The target is an ArnR1-like winged helix-turn-helix domain-containing protein from Candidatus Lokiarchaeota.

Target sequence: MVFNFPLQNSLTILNILIGYRILIFEDLIGLLKKKGFKDTLAVLINQKDYKTDRHTFYNELNKFSYYNSFFRVKEELIKKGLIVIENTTKVKTIRLTEKGLEVYNKLNEINDMIKK

Starting binder sequence: QSKDREIQEEALDEFDEVLEEFADDEEPDRSPERQRRIRRKVREREEELVRKHPRQAGLIRRAFDRFRRDHMPPQ

This is the structural model for those sequences.
Amino acid sequence: MVFNFPLQNSLTILNILIGYRILIFEDLIGLLKKKGFKDTLAVLINQKDYKTDRHTFYNELNKFSYYNSFFRVKEELIKKGLIVIENTTKVKTIRLTEKGLEVYNKLNEINDMIKK
Amino acid sequence: QSKDREIQEEALDEFDEVLEEFADDEEPDRSPERQRRIRRKVREREEELVRKHPRQAGLIRRAFDRFRRDHMPPQ
């Protein structure tokens, strides 16, 4: 019986290599493609202490898009530690974390490098 | 007015849950049928909250009127 070898292994290896090349910057590209990522940063960076209550946040966000842009990214931004929703005793607030601010600053640096 | 703020925050929680339920749609919120479904769900959450807090019904209804006016597309 002739052993059935390397075609399946070669296809598997090729798929891994293609997947690896596609994955370069994938988390970043995934976020940049979502309008809510940019809109959320734009709102929060302009707030005192990079935080605001939800009502103010939605009012500012509506200048860029309706509510869907944020809610499409909300879970991901929280999971990646870029924003936090804080439950005070009286008011929920949305805040850009120190990690989120650092990401924003580095994106600005990259944007400045490309524009020059 | 601490109680009022707590009820208003709870109302906003209910509103957020509806919006999050419909957030996976890639189409804009332009479909009349989809907008009617969202508004129906918002109304259902309003009525549930009024039943939970009957003494603050007026406050809750004003909060949801504001949400529909300020944070939803016009009809």
């Amino acid at each position: 019986m002739v052993f059935n070898f390397p075609l399946q292994n070669s296809l598997t290896i090729l798929n891994i290599l293609i997947g690896y090349r596609i994955l370069i910057f994938e988390d970043l590209i995934g976020l940049l493609k979502k309008k809510g990522f940019k809109d959320t940063l734009a709102v929060l960076i302009n707030q005192k202490d990079y935080k605001t209550d939800r009502h103010t946040f939605y009012n500012e966000l509506n200048k860029f898009s309706y509510y869907n842009s944020f809610f499409r990214v909300k879970e991901e931004l929280i999971k990646k530690g870029l924003i936090v929703i804080e439950n005070t005793t009286k008011v929920k607030t949305i805040r850009l974390t120190e990690k989120g601010l650092e990401v924003y600053n580095k994106l600005n640096e990259i944007n400045d490098m490309i524009k020059k | 007015q601490s109680k009022d703020r707590e009820i208003q925050e709870e109302a906003l929680d209910e509103f957020d849950e509806v919006l999050e339920e419909f957030a996976d749609d890639e189409e804009p919120d332009r479909s009349p049928e989809r907008q009617r479904r969202i508004r129906r769900k918002v109304r259902e959450r309003e009525e549930e909250l009024v039943r939970k807090h009957p003494r603050q019904a007026g406050l809750i209804r004003r909060a949801f009127d504001r949400f529909r006016r300020d944070h939803m597309p016009p009809q």

All structures and binding outcomes here are computed rather than measured.

Trial 1 is E20D+H71I, and its predicted outcome is a large gain in binding. In helix 3, binder H71 hydrogen-bonds to target H55 and rests against H55 and Y58. Isoleucine gives up that bond but keeps the packing, reaches target Y67 and adds a backbone hydrogen bond with target N62. Nearby, binder D70 picks up target H55, and binder R34 bonds to target N68. In helix 1, binder D20 meets target F71 and K74 just as the glutamate does. A better fit of isoleucine among the aromatic rings is the likelier cause, though neither swap is tested alone. Both are carried forward in the running best.

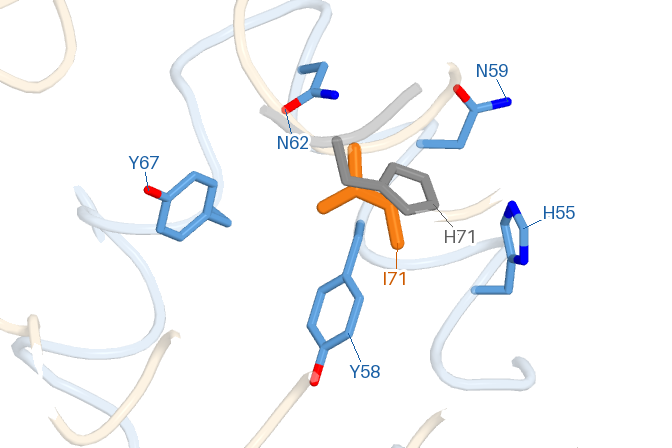
H71I, with the old side chain in gray, the new one in orange, and target H55, Y58, N59, N62 and Y67 in blue. Each close-up shows one of several predicted models, with close polar atoms joined by dashes; only those that persist from model to model count as bonds in the text.

Once trial 2 puts D25P+D29K into the sequence, predicted affinity is lower. Both swaps lie in the binder loop after helix 1. Position 25 only grazes target R72 either way, while lysine at 29 loses the aspartate's hydrogen bond and packing with target N68. That loss may matter, but so may proline's restriction of the backbone. The pair is dropped.

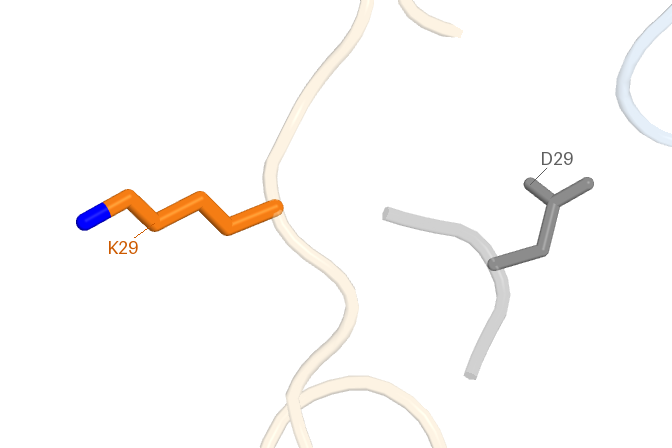
D29K, with the old binder laid onto the new pose and no target residue near enough to be drawn.

For binding to the target, D29K+D70S in trial 3 is predicted to be very harmful. The variant cannot be placed reliably, so its contacts are unknown. In the running best, binder D29 hydrogen-bonds to target N68, and binder D70 in helix 3 to target H55. Removing both acids plausibly loosens the loop and the helix together, but their shares cannot be separated.

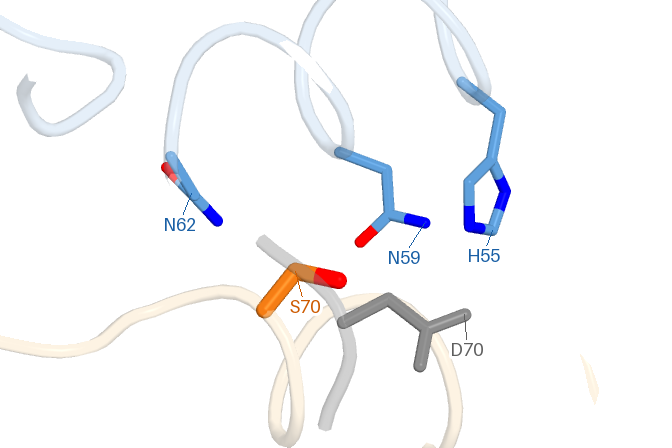
D70S near target H55, N59 and N62, with the variant laid onto the earlier design's pose.

In trial 4, the modelled outcome of I71F is a loss of binding. Phenylalanine still lies against target H55 and Y58, but it lacks isoleucine's contact with target Y67 and its backbone bond with N62. Binder D70 also lets go of target H55. The rigid ring seems to fit this aromatic patch less well than a compact, branched side chain, and isoleucine stays.

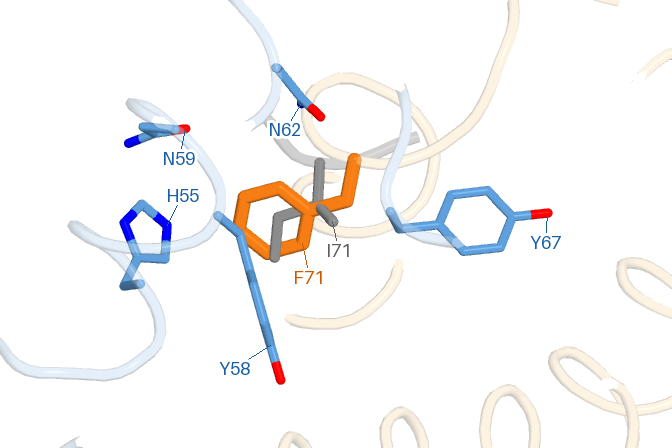
I71F among target H55, Y58, N62 and Y67.

With E9N in the sequence for trial 5, affinity is expected to be much lower. Binder E9, in helix 1, forms a salt bridge with target R54, leans on V91 and hydrogen-bonds to the backbone of K92. Asparagine is shorter and neutral, so it probably cannot link the target's helix and loop in the same way. No dependable bound arrangement emerges.

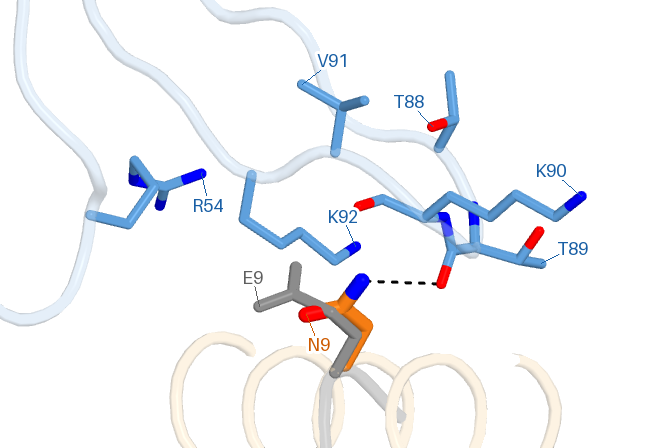
E9N beside target R54, K90, V91 and K92.

For predicted binding, D24T+I38L in trial 6 is inconsequential. Binder loop position 24 has no lasting contact with either side chain, and position 38 in helix 2 only brushes target Y67. The bond from binder R34 to target N68 disappears, which suggests that it is dispensable. The running best is unchanged.

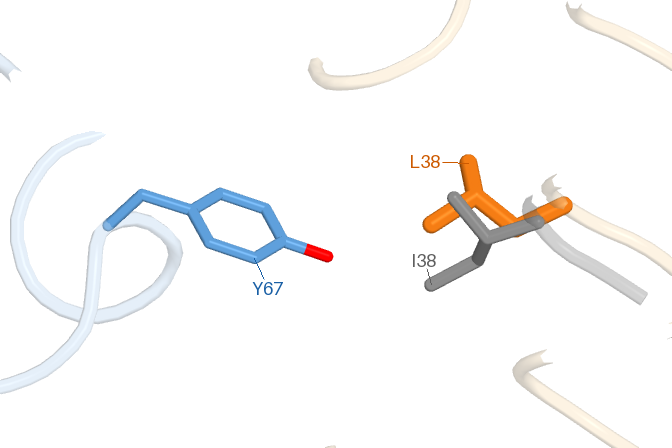
I38L next to target Y67.

Trial 7 tests E9F, and the computed outcome is a large loss of binding. Phenylalanine could in principle cover target V91, but it can neither pair with target R54 nor accept a hydrogen bond from the K92 backbone as glutamate does. The binder's placement becomes uncertain, and hydrophobic bulk appears to be no substitute for the acid.

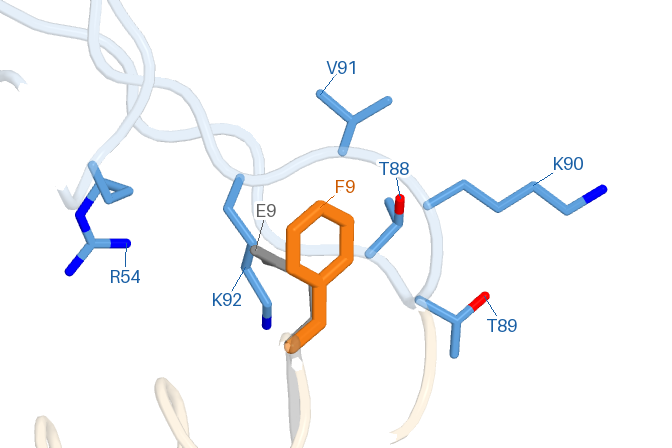
E9F with target R54 and residues T88 through K92.

Once E9A is in place in trial 8, predicted affinity is far lower. Alanine cuts the side chain back to a methyl group, and the complex has no well-defined arrangement. Since so small a residue is unlikely to clash and generally suits a helix, the result points to the loss of glutamate's own interactions.

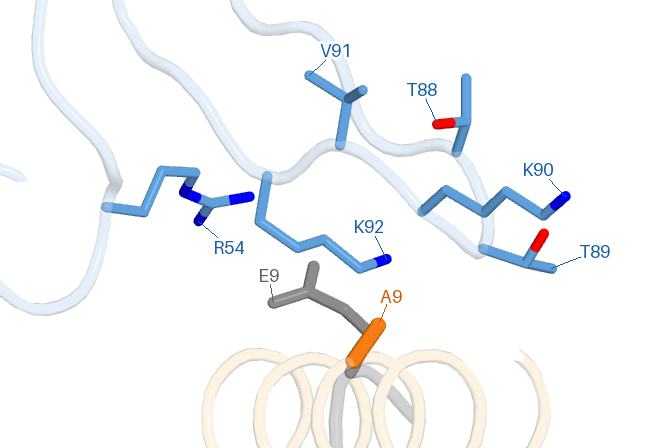
E9A near target R54, V91 and K92.

For binding, E9D in trial 9 is computed to be strongly harmful. Aspartate keeps the negative charge but is one methylene shorter. It makes only glancing contact with target R54, K90 and V91, without the salt bridge or the bond to the K92 backbone. Charge alone therefore seems insufficient at binder position 9, where the carboxylate also has to reach its partners.

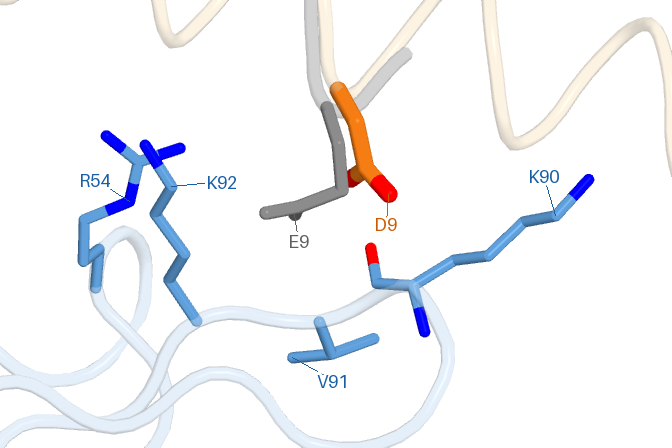
E9D alongside target R54, K90, V91 and K92.

The predicted outcome of R5K+I71L in trial 10 is weaker binding. In helix 1, binder R5 lies against target K90 despite their like charges, and lysine keeps the charge while losing most of that contact. Leucine at binder 71 retains target H55 and Y58 but loses Y67 and the backbone bond with N62, just as phenylalanine does. The parallel suggests that isoleucine's shape matters, although R5K may contribute. Neither swap is kept.

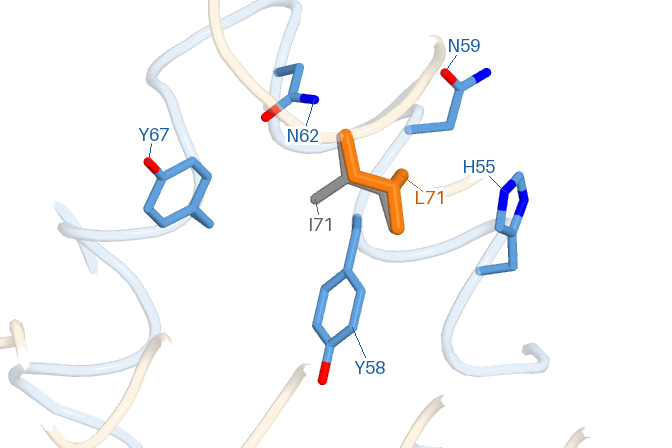
I71L among target H55, Y58, N62 and Y67.

With D24T alone in trial 11, modelled affinity is essentially unchanged. This loop position goes from having no stable partner to making a backbone hydrogen bond with target R72. The same threonine lacks that bond in trial 6, so it is probably marginal. The running best keeps D24.

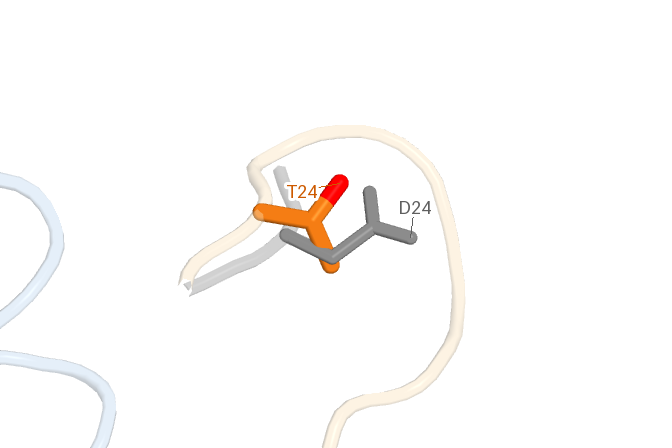
D24T, with no target residue close enough to be drawn.

For binding to the target, E9R in trial 12 is expected to be very damaging. The swap puts a positive charge where glutamate pairs with target R54, close to target K90 and K92. Repulsion is plausible, though there is no trustworthy bound structure to show it. Neutral replacements also fare badly, so losing the glutamate may be explanation enough.

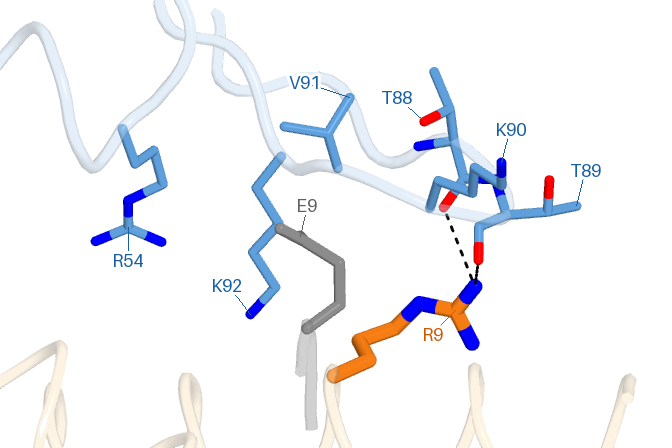
E9R near target R54, K90, V91 and K92.

Trial 13 combines E9W+L12A, and the outcome is a large predicted loss of binding. Both helix 1 residues meet target R54 in the running best, binder E9 through its charge and binder L12 through packing. The variant replaces the acid with a bulky ring, trims the leucine and finds no convincing placement. Other swaps at position 9 are so costly alone that this says little about L12.

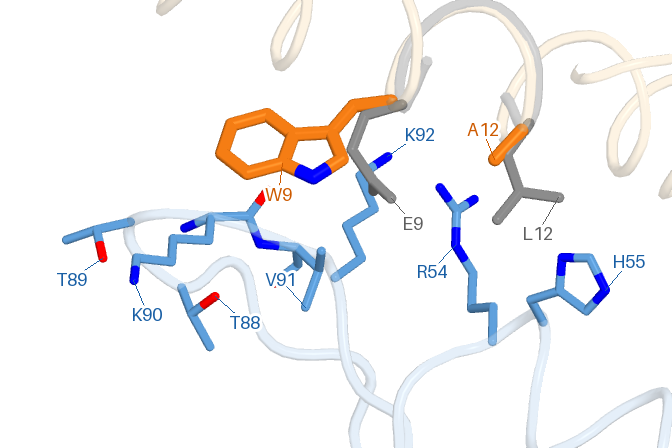
E9W+L12A near target R54, H55, V91 and K92, with the variant laid onto the earlier design's pose.

Once E9N+I38K enters the sequence in trial 14, computed affinity is much lower. Lysine adds a charge in helix 2, where binder I38 only skims target Y67, and the bound geometry is again unresolved. E9N is sufficient for a large loss in trial 5, so I38K evidently offers no rescue, and its own effect remains unknown.

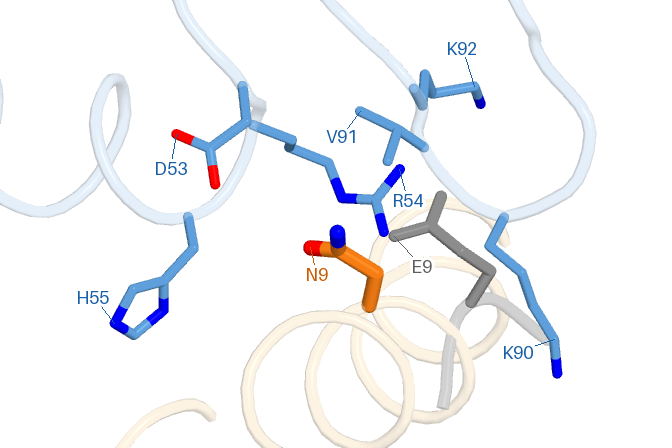
E9N with target D53, R54, H55 and K90 through K92.

For modelled binding, E9S in trial 15 is severely harmful. Serine can form hydrogen bonds, but it is uncharged and probably much too short to span target R54 and the K92 backbone. The variant's contacts cannot be assigned with confidence. The result fits a need for both length and negative charge, and the running best retains E9.

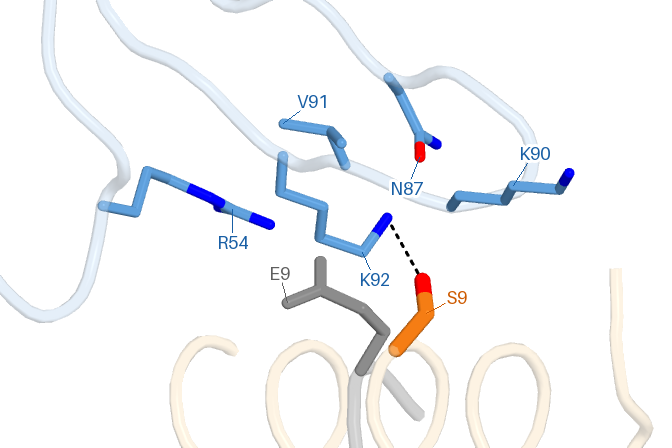
E9S beside target R54, N87, V91 and K92.

In trial 16, the expected outcome of D13T is no real change in binding. Binder D13, one helical turn from E9, forms salt bridges with target R54 and K92. Threonine replaces them with a hydrogen bond to R54, and binder E9 gains a backbone bond with the same arginine. Either these bonds compensate or the original salt bridges add little. The swap is not carried forward.

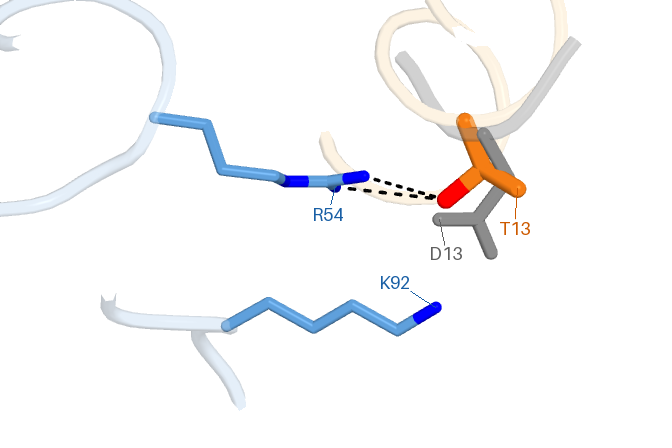
D13T with target R54 and K92.

When A23E is in the sequence in trial 17, predicted affinity is lower. At this binder loop position, alanine and glutamate both sit against target F71, so the contacts do not explain the drop. One possibility is the cost of partly shielding a charge from water beside an aromatic ring. Alanine stays.

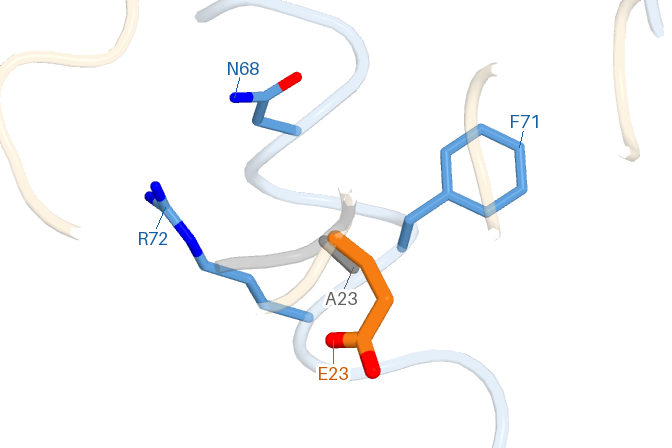
A23E near target N68, F71 and R72.

For binding, D24Y in trial 18 is predicted to make little difference. Binder D24 has no consistent partner, and even the much larger tyrosine only just reaches target F71 and R72. Together with the threonine variants, this suggests a tolerant position at the rim of the interface. The running best remains as it is.

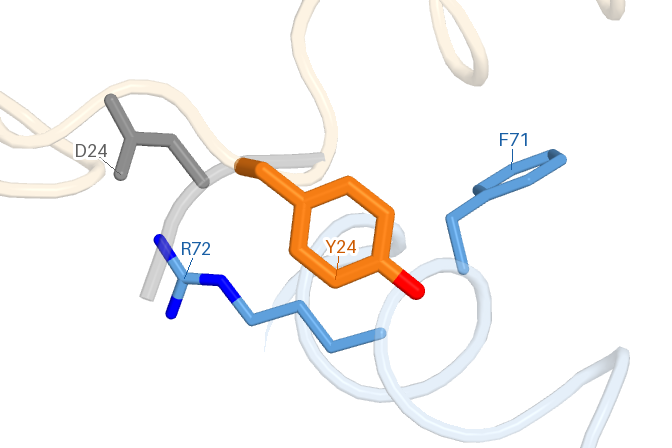
D24Y beside target F71 and R72.

Trial 19 is D16M, and its predicted outcome is a gain in binding. In helix 1, binder D16 packs against target R54 and Y58, with a salt bridge to the first and a hydrogen bond to the second. Methionine gives up those polar bonds and lies against target Y58 and F71. The loop contacts shift too: binder E26 makes a backbone bond with target N68, and binder P28 settles against target Y67 and N68. Meanwhile, binder D29 leaves target N68, and binder D20 loses its salt bridge with target K74. A flexible, nonpolar side chain probably suits the aromatic surface better than an acid, though the loop's new contacts may also help. This variant becomes the running best.

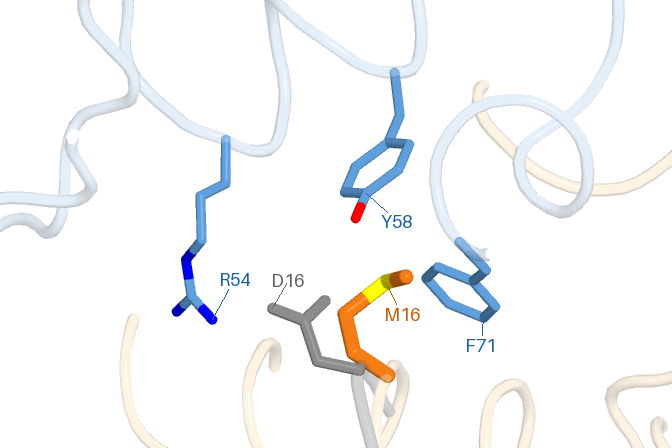
D16M among target R54, Y58 and F71.

The best design overall carries D16M+E20D+H71I. It ranks far above the start in predicted binding, and its interface is modelled with confidence.

Final binder sequence: QSKDREIQEEALDEFMEVLDEFADDEEPDRSPERQRRIRRKVREREEELVRKHPRQAGLIRRAFDRFRRDIMPPQ

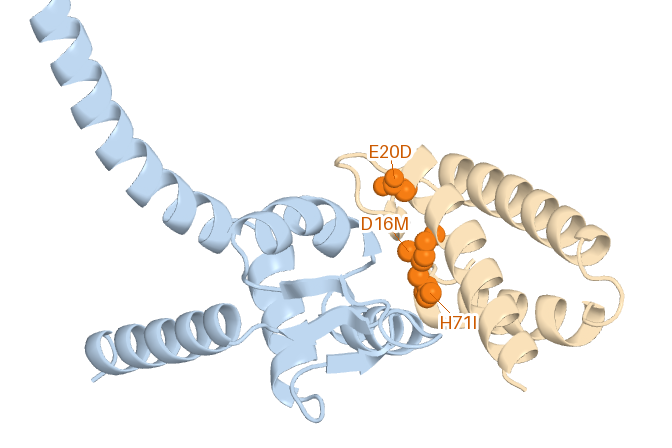
The whole final complex, with the target in pale blue, the binder in pale orange and the side chains that differ from the start as orange spheres.

The predictions favor a binder that combines a precisely placed acid with nonpolar packing on the target's aromatic residues. The clearest preference is glutamate at binder position 9, linking target R54 to the loop at V91 and K92. Every replacement tried there, even aspartate, is predicted to bind far more weakly. Against target H55, Y58, Y67 and F71, the favored side chains are methionine at binder 16 and isoleucine at binder 71, with binder L19 and a small A23 alongside. Binder D70 is worth retaining for its contacts with target H55, N59 and N62, although it is never changed alone. Binder positions 13, 24 and 38 offer some freedom, tolerating D13T, D24T, D24Y and, with D24T, I38L.

On the binder, the predictions argue against disturbing E9, putting phenylalanine at 71 or putting glutamate at 23. They also disfavor the pairs containing D29K or I71L, where the blame cannot be assigned to one swap. Salt bridges are best judged individually: those at binder 13 and 16 can be traded away with no predicted cost to binding, whereas position 9 appears to need glutamate's charge and its full reach.